The target was a bacterial cytidyltransferase-like domain-containing protein.

Target sequence: MAKALVFGTFDVLHEGHKFFLTKAKELADELIAVVALDEYVEMIKKKKPVEDQYQRMENVRKTGIANEVVLSDKEIGTYIIVKEKNPDVIAFGYDQSELAEDFINWIKDNNLNIKTAVIDPFHPEQYKSSLLSK

Starting nanobody sequence: EVQLVESGGGLVQAGGSLRLFCAASGFTVSSSHIAWLRQAPGKRREWVALIKSDGFTNYADSVKDRFTISRDNAKNTVSLQMNSLKPEDTAIYFCARVTLFFISLWGQGTQVTVSS

Computed backbone of the complex, before any changes:
């Protein structure tokens, strides 16, 4: 069965997040959603998420779109969650270009058979909270 | 081959200073988020400092105003200037390339020991 993997903060889940998850699910038979850790969000975005990592995970689970919802890696090792889940495709949001480039280079450097896709936004105006909280 | 290599660690008296260096190869530091993390004996690894690809920086509260992270794009390095060192700063310091979701590349670490 084909697997897709996506990454997100999914803070205060909205229709843009649901669109993203739905489009990612269309790429495979199973979708795994990886939720950012609170401390990564705090350090990198310089603010606490509105909802903690466990609430953000539960919100994604309640959509019923993803087959599995997990937290991102502990700080040990590199690309651990990708190696553990062994996806056929990793899908990225329009605003995740840095993450996408990192994975594309890693896939090439290791001669891996993982495809990448970029999912367009539903509508920029309707995603205001997602854009502001990045 | 993609790697990060730390240097500049050592033994220093309390109140002293050290400068750590992180040299990158196989990728450009200016296109990445680079962090310093540390792990003291018996403690969890913790964030120390971050420099984002766009140049913004962030620091753990415990090191704010004493430590400065900076980037030299010409040398493809990131450095950590550590001033007013305390014994509690004793740790293995790691340079890492990070994303919002995980650490994508680690260095080997360099030991910093601050004696009283």
């Amino acid at each position: 069965m084909a697997k897709a993997l996506v990454f997100g903060t999914f803070d205060v889940l909205h229709e843009g997040h649901k669109f993203f998850l739905t489009k990612a699910k269309e790429l495979a038979d199973e979708l795994i959603a990886v939720v950012a850790l609170d401390e990564y969000v705090e350090m990198i975005k310089k603010k606490k998420p509105v909802e903690d990592q466990y609430q953000r995970m539960e919100n994604v689970r309640k959509t019923g779109i993803a087959n599995e919802v997990v937290l991102s890696d502990k700080e040990i090792g590199t690309y651990i969650i990708v190696k553990e889940k062994n996806p056929d495709v990793i899908a990225f949001g329009y605003d995740q270009s840095e993450l996408a480039e990192d994975f594309i280079n890693w896939i090439k450097d290791n001669n891996l058979n993982i495809k990448t896709a970029v999912i367009d936004p539903f509508h920029p105006e309707q995603y205001k909270s997602s854009l502001l909280s990045k | 081959e993609v790697q990060l290599v730390e240097s500049g660690g050592g033994l220093v008296q309390a109140g002293g200073s050290l400068r750590l260096f992180c040299a990158a190869s196989g990728f450009t530091v200016s296109s990445s988020h680079i962090a310093w993390l540390r792990q003291a004996p018996g403690k969890r690894r913790e964030w120390v400092a971050l420099i984002k690809s766009d140049g913004f920086t962030n620091y753990a509260d415990s090191v704010k105003d004493r430590f400065t992270i900076s980037r030299d794009n010409a040398k493809n390095t990131v450095s950590l200037q550590m001033n007013s060192l305390k014994p509690e700063d004793t740790a293995i310091y790691f340079c890492a390339r990070v994303t919002l979701f995980f650490i994508s590349l680690w260095g080997q670490g360099t030991q910093v020991t601050v004696s009283s």

None of these binders was made or assayed; all structures and binding effects are predictions.

The first trial, N58S+T99R, was predicted to be very damaging to the starting design. In the binder, N58 of CDR2 had hydrogen-bonded to the backbone of target M43, and T99 of CDR3 had rested against target L99. The variant could not be placed reliably, so no new contacts explained the result.

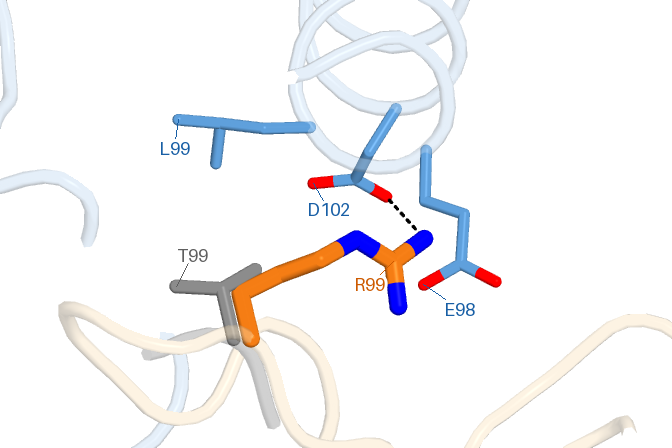
T99R near target E98, L99 and D102, with the old side chain gray, the new one orange and target residues blue. These views use one predicted model apiece and draw its polar contacts as dashes; a bond that most other predictions lack is treated as absent in the text.

With L100I+I103L+S104L, the nanobody was predicted to bind more weakly than the start. Its I100 and L103 both reached target Y40, and L104 met target Y79 and D102. However, binder K52 lost its hydrogen bond to the backbone of target I44, and F102 left target L99, perhaps outweighing the added packing.

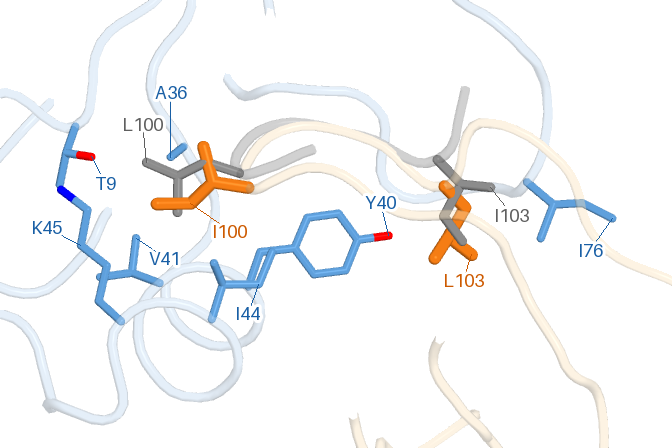
L100I and I103L with target Y40, V41, I44, K45 and I76.

T99N+I103V was computed to be favorable and became the best design so far. Binder N99 stayed against target L99 and hydrogen-bonded to target D102, which lost its salt bridge to binder R97. Position 103 only grazed the target before and after, so the new hydrogen bond was a plausible, though not isolated, source of the gain.

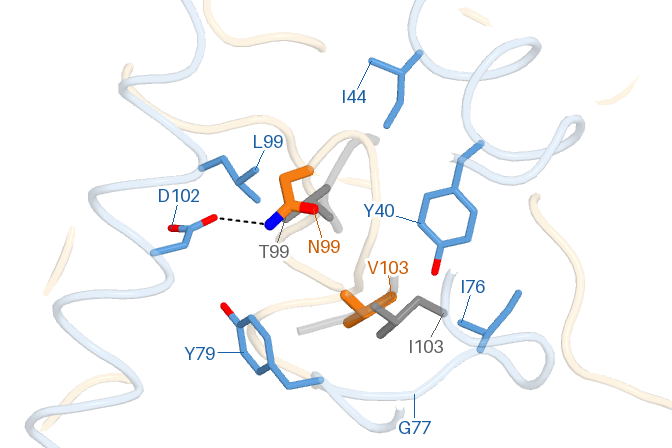
T99N and I103V with target Y40, I76, L99 and D102.

Added to that design, S31Q+K52M+N58W was predicted to destabilize the complex greatly. Binder Q31 only brushed the target, while M52 lay against target I44 and K46. W58 still touched target M43 but lacked the asparagine's hydrogen bonds to the target backbone at E42 and M43, suggesting that bulk could not replace a well-placed amide.

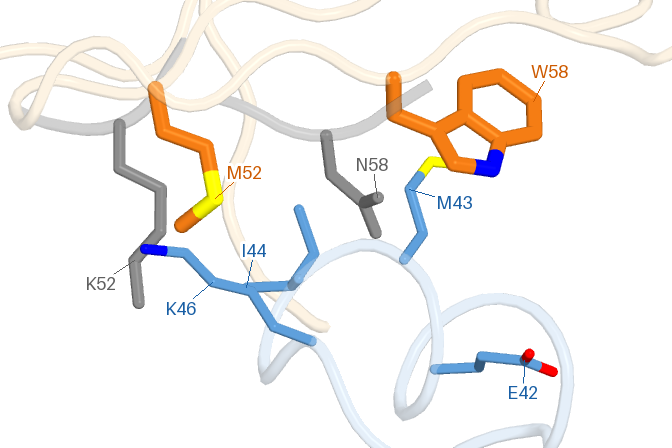
N58W and K52M with target E42, M43, I44 and K46.

For F56Q+N99R+L100W, the predicted effect was strongly negative. Binder R99 formed salt bridges with target E98 and D102, but Q56 had little hold on target K46, and the nanobody shifted. Whereas L100 had nestled among target V41, I44 and K45, the tryptophan lay by target F7, G8, Q96 and L99, possibly being too large for the original site.

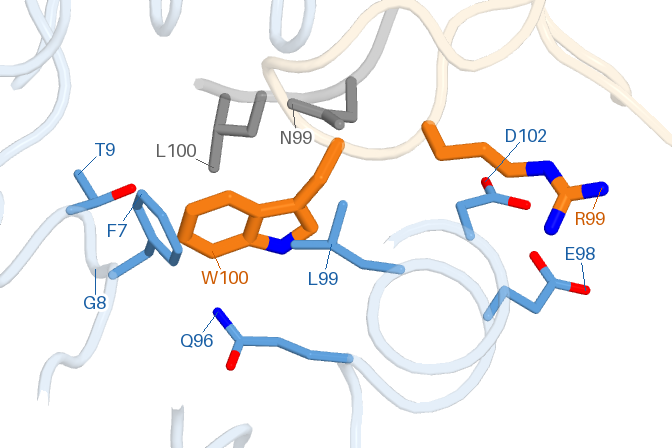
L100W and N99R with target F7, G8, Q96, E98 and D102.

F56Y+N58Y+S104Y was computed to be highly unfavorable. Binder Y56 preserved the contact with target K46, and Y104 exchanged target Y79 for E98 and D102. Like tryptophan before it, Y58 gave up the hydrogen bonds to the target backbone, a likely contributor.

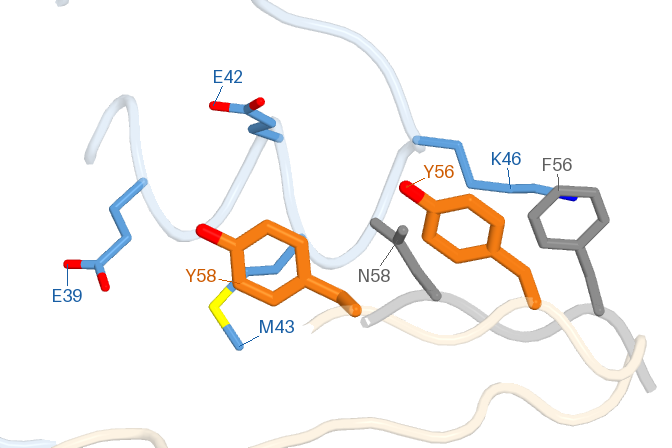
N58Y and F56Y with target E39, E42, M43 and K46.

The L100P+V103I variant was predicted to bind much more weakly. Binder I103 reached target I76, but P100 retained only target I44 of the leucine's three partners, and neighboring F101 lost its backbone hydrogen bond to target S72. Proline's compact, rigid ring may have both underfilled the site and distorted CDR3.

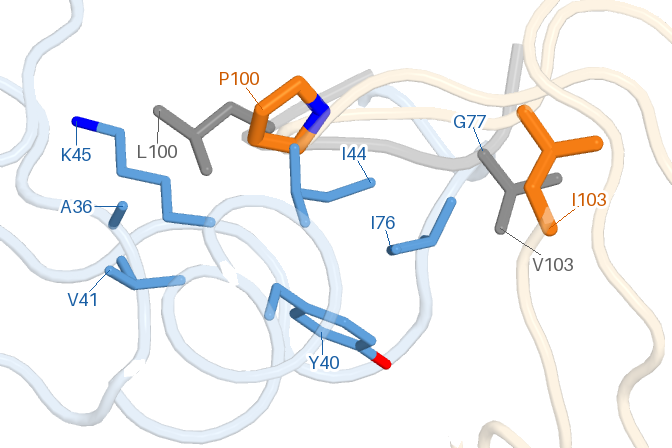
L100P and V103I with target V41, I44, K45 and I76.

S31G+V98L was predicted to be severely damaging. Binder position 31 remained out of steady contact. The longer L98 reached target M43, while binder N58 lost its packing there and W47 left target Y40, as though the leucine had displaced established contacts.

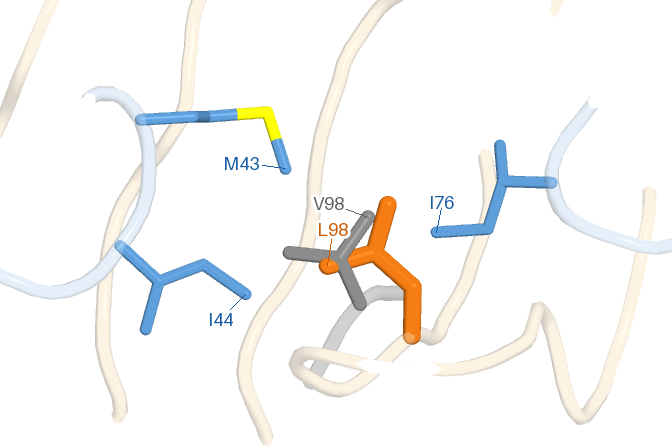
V98L with target M43, I44 and I76.

S53T+T57I+F102A was predicted to stabilize the complex, and all three substitutions joined the best design so far. Binder positions 53 and 57 had little contact before or after. F102 had touched target F7, D73, Y79, I81 and F103, of which alanine kept only Y79. Meanwhile, binder framework residue R45 gained a salt bridge to target E39 and hydrogen bonds to the target backbone at D73 and K74. Removing the ring may have let the framework settle closer, although this trial did not separate the substitutions.

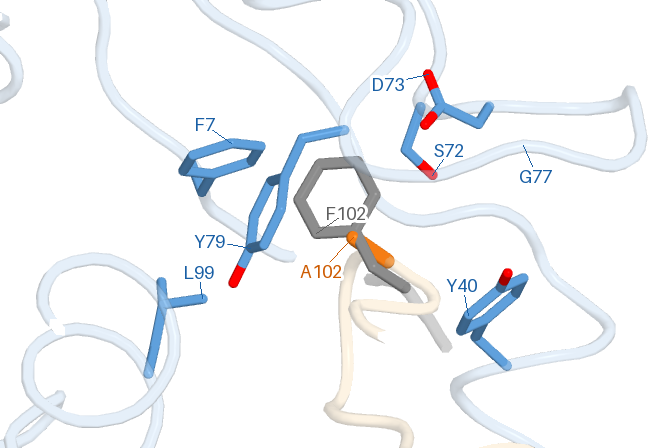
F102A with target F7, D73, Y79 and L99.

Against this new reference, N99T+S104L had a strongly negative predicted effect. Binder N99 had hydrogen-bonded to target Y79 and D102, and S104 to the same aspartate. Their replacements offered only packing, and binder R45 lost its salt bridge. Leucine was probably a poor neighbor for the target's carboxylate.

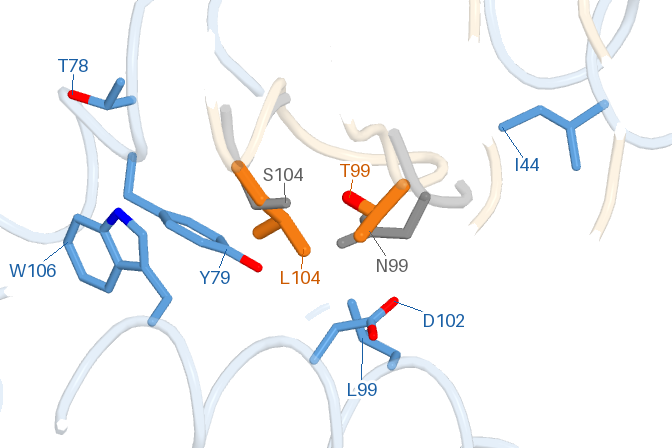
N99T and S104L with target Y79, L99 and D102.

N99T+L100I was predicted to be tolerated, leaving the best design so far unchanged. Binder T99 traded hydrogen bonds for packing against target L99 and D102, while I100 kept the leucine's partners and added target Y40. With binder S104 present, the asparagine's bonds appeared dispensable.

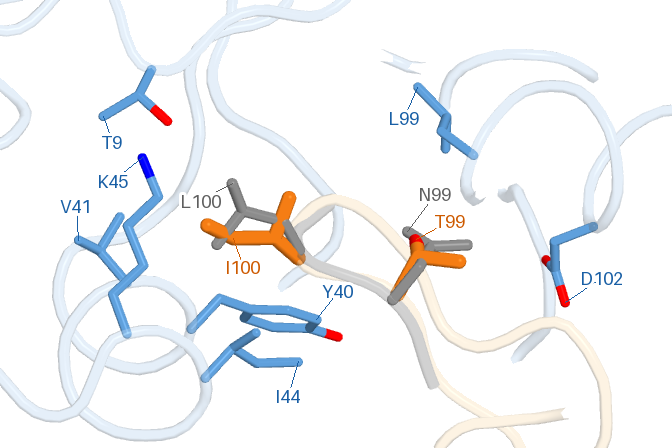
L100I and N99T with target Y40, V41, I44, L99 and D102.

N99T+L100I+S104K was computed to be very unfavorable. It differed from the preceding variant only by S104K, which isolated the lysine as the cause. Despite its charge, K104 formed no salt bridge with target D102, and the serine's hydrogen bond was gone. Binder R45 also lost its links to target E39, D73 and K74, suggesting that the long side chain disturbed the wider fit.

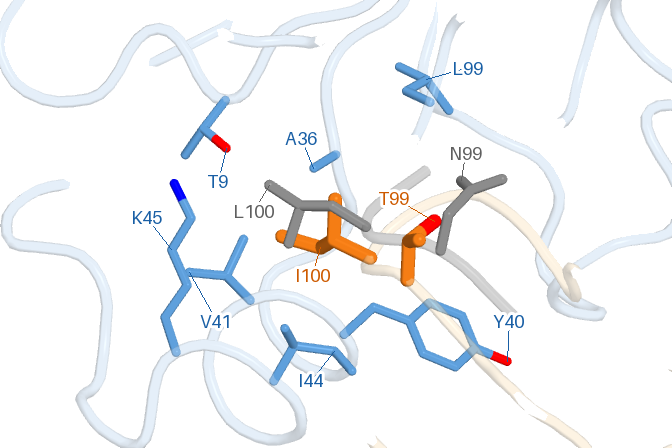
L100I and N99T with target A36, Y40, V41, I44 and L99.

Weaker binding was predicted for Y59I+R97L. Binder position 59 merely skimmed target M43 with either side chain. The likelier cause was L97, which could not reproduce the arginine's salt bridge with target D102 and found no lasting contact instead.

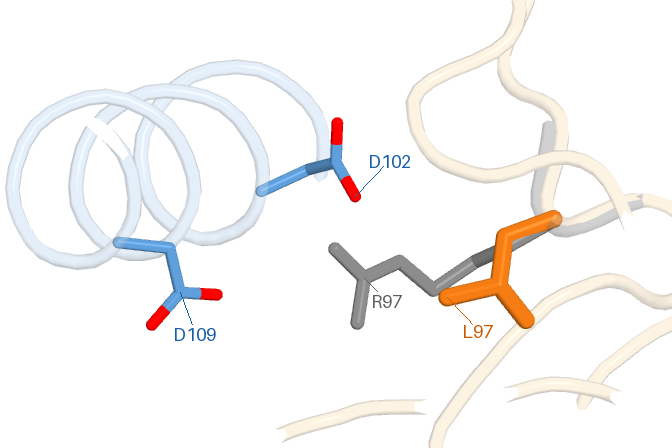
R97L with target D102 and D109.

F56Y+N99T+A102F was predicted to destabilize the complex markedly. Binder Y56 stayed on target K46, and T99 touched target D102 without hydrogen-bonding. The restored F102 contacted target F7, Y79, L99 and F103, yet binder R45 lost its polar network. This supported the inference that a large residue at 102 competed with the framework contacts.

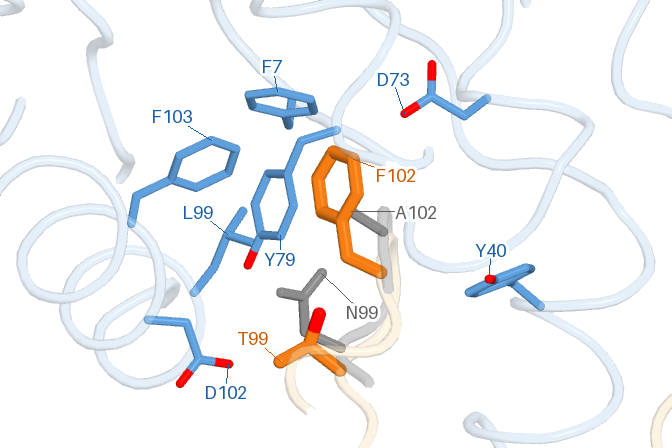
A102F and N99T with target F7, Y79, L99, D102 and F103.

The predicted effect of F56Y+R97K+F101Y was neutral, and the substitutions were not kept. Each preserved its predecessor's role: Y56 lay against target K46, K97 paired with target D102, and Y101 sat among target F7, G8, A36 and L99. The variant's new hydrogen bond from Y101 to target Q96 came with no evident net benefit.

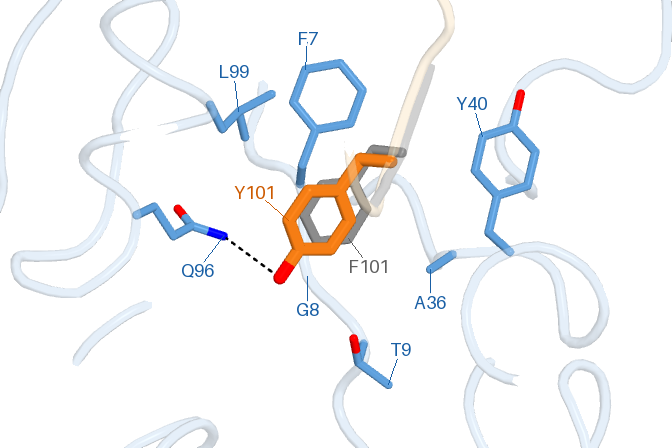
F101Y with target F7, G8, A36, Q96 and L99.

N99A+F101P+S104L was predicted to be highly damaging. Binder A99 and L104 made no hydrogen bonds to target D102, and P101 lost the aromatic ring's contacts with target G8 and A36. The nanobody shifted and its R45 network broke, but the blame could not be assigned to one substitution.

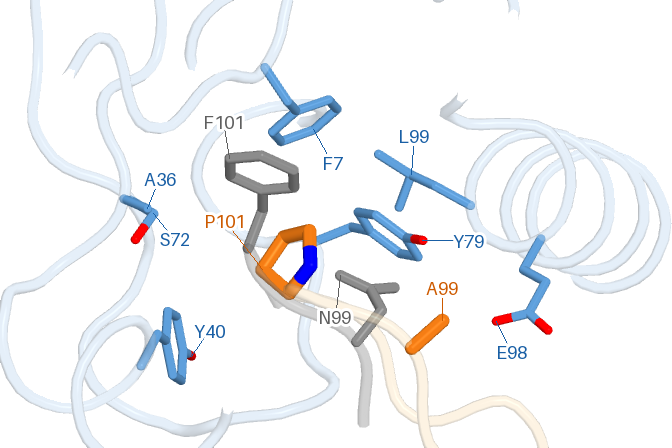
F101P and N99A with target F7, A36, Y40, Y79 and L99.

H33W+L100V was computed to be unfavorable. Binder W33 leaned on target I44 and E98 but lacked the histidine's hydrogen bond to that glutamate. The shorter V100 kept target I44 while losing V41 and K45. Either loss could have mattered.

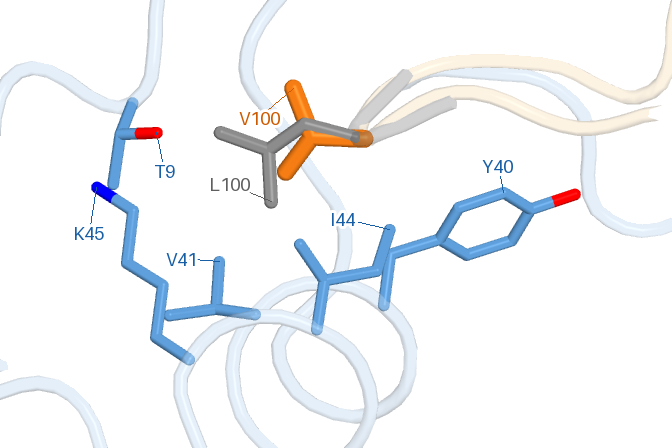
L100V with target V41, I44 and K45.

With F56S+N99T+V103I, the nanobody was predicted to bind about as tightly as the best design so far, which was retained. Binder S56 lost target K46, and T99 again replaced hydrogen bonds with packing. I103 met target Y40 and formed a main-chain hydrogen bond with the backbone of target Y79, so gains and losses may have balanced.

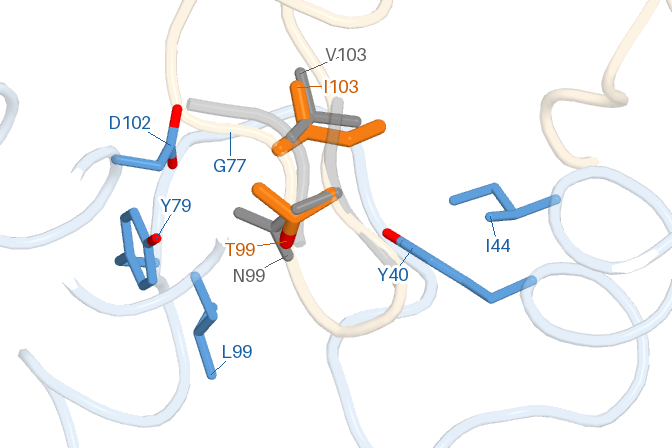
N99T and V103I with target Y40, Y79, L99 and D102.

The best design overall came from the ninth trial, carried S53T+T57I+T99N+F102A+I103V, and was predicted to bind much more tightly than the start.

Final sequence: EVQLVESGGGLVQAGGSLRLFCAASGFTVSSSHIAWLRQAPGKRREWVALIKTDGFINYADSVKDRFTISRDNAKNTVSLQMNSLKPEDTAIYFCARVNLFAVSLWGQGTQVTVSS

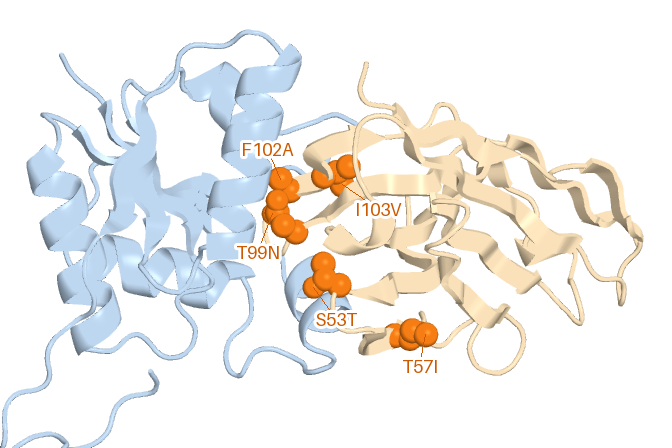
The final complex, with the target pale blue, the binder pale orange and side chains that differ from the start as orange spheres.

The predictions favored a binder with two hydrophobic anchors in CDR3: leucine or isoleucine at 100, against target V41, I44 and K45, and phenylalanine or tyrosine at 101, against target F7, G8, A36 and L99. Around target D102, they favored arginine or lysine at binder position 97, asparagine or threonine at 99, and a small, polar serine at 104. Alanine at 102 went with the polar contacts of binder R45 to target E39, D73 and K74. The preferred designs also kept binder N58 for the target backbone at E42 and M43, and H33 for target E98.

The clearest thing to avoid was lysine at binder position 104. On the less direct evidence of combined substitutions, the predictions also disfavored other large residues at 104, aromatics at 58, leucine at 97 or 98, arginine at 99, proline at 100 or 101, and valine or tryptophan at 100. Extra packing seldom made up for lost hydrogen bonds and salt bridges.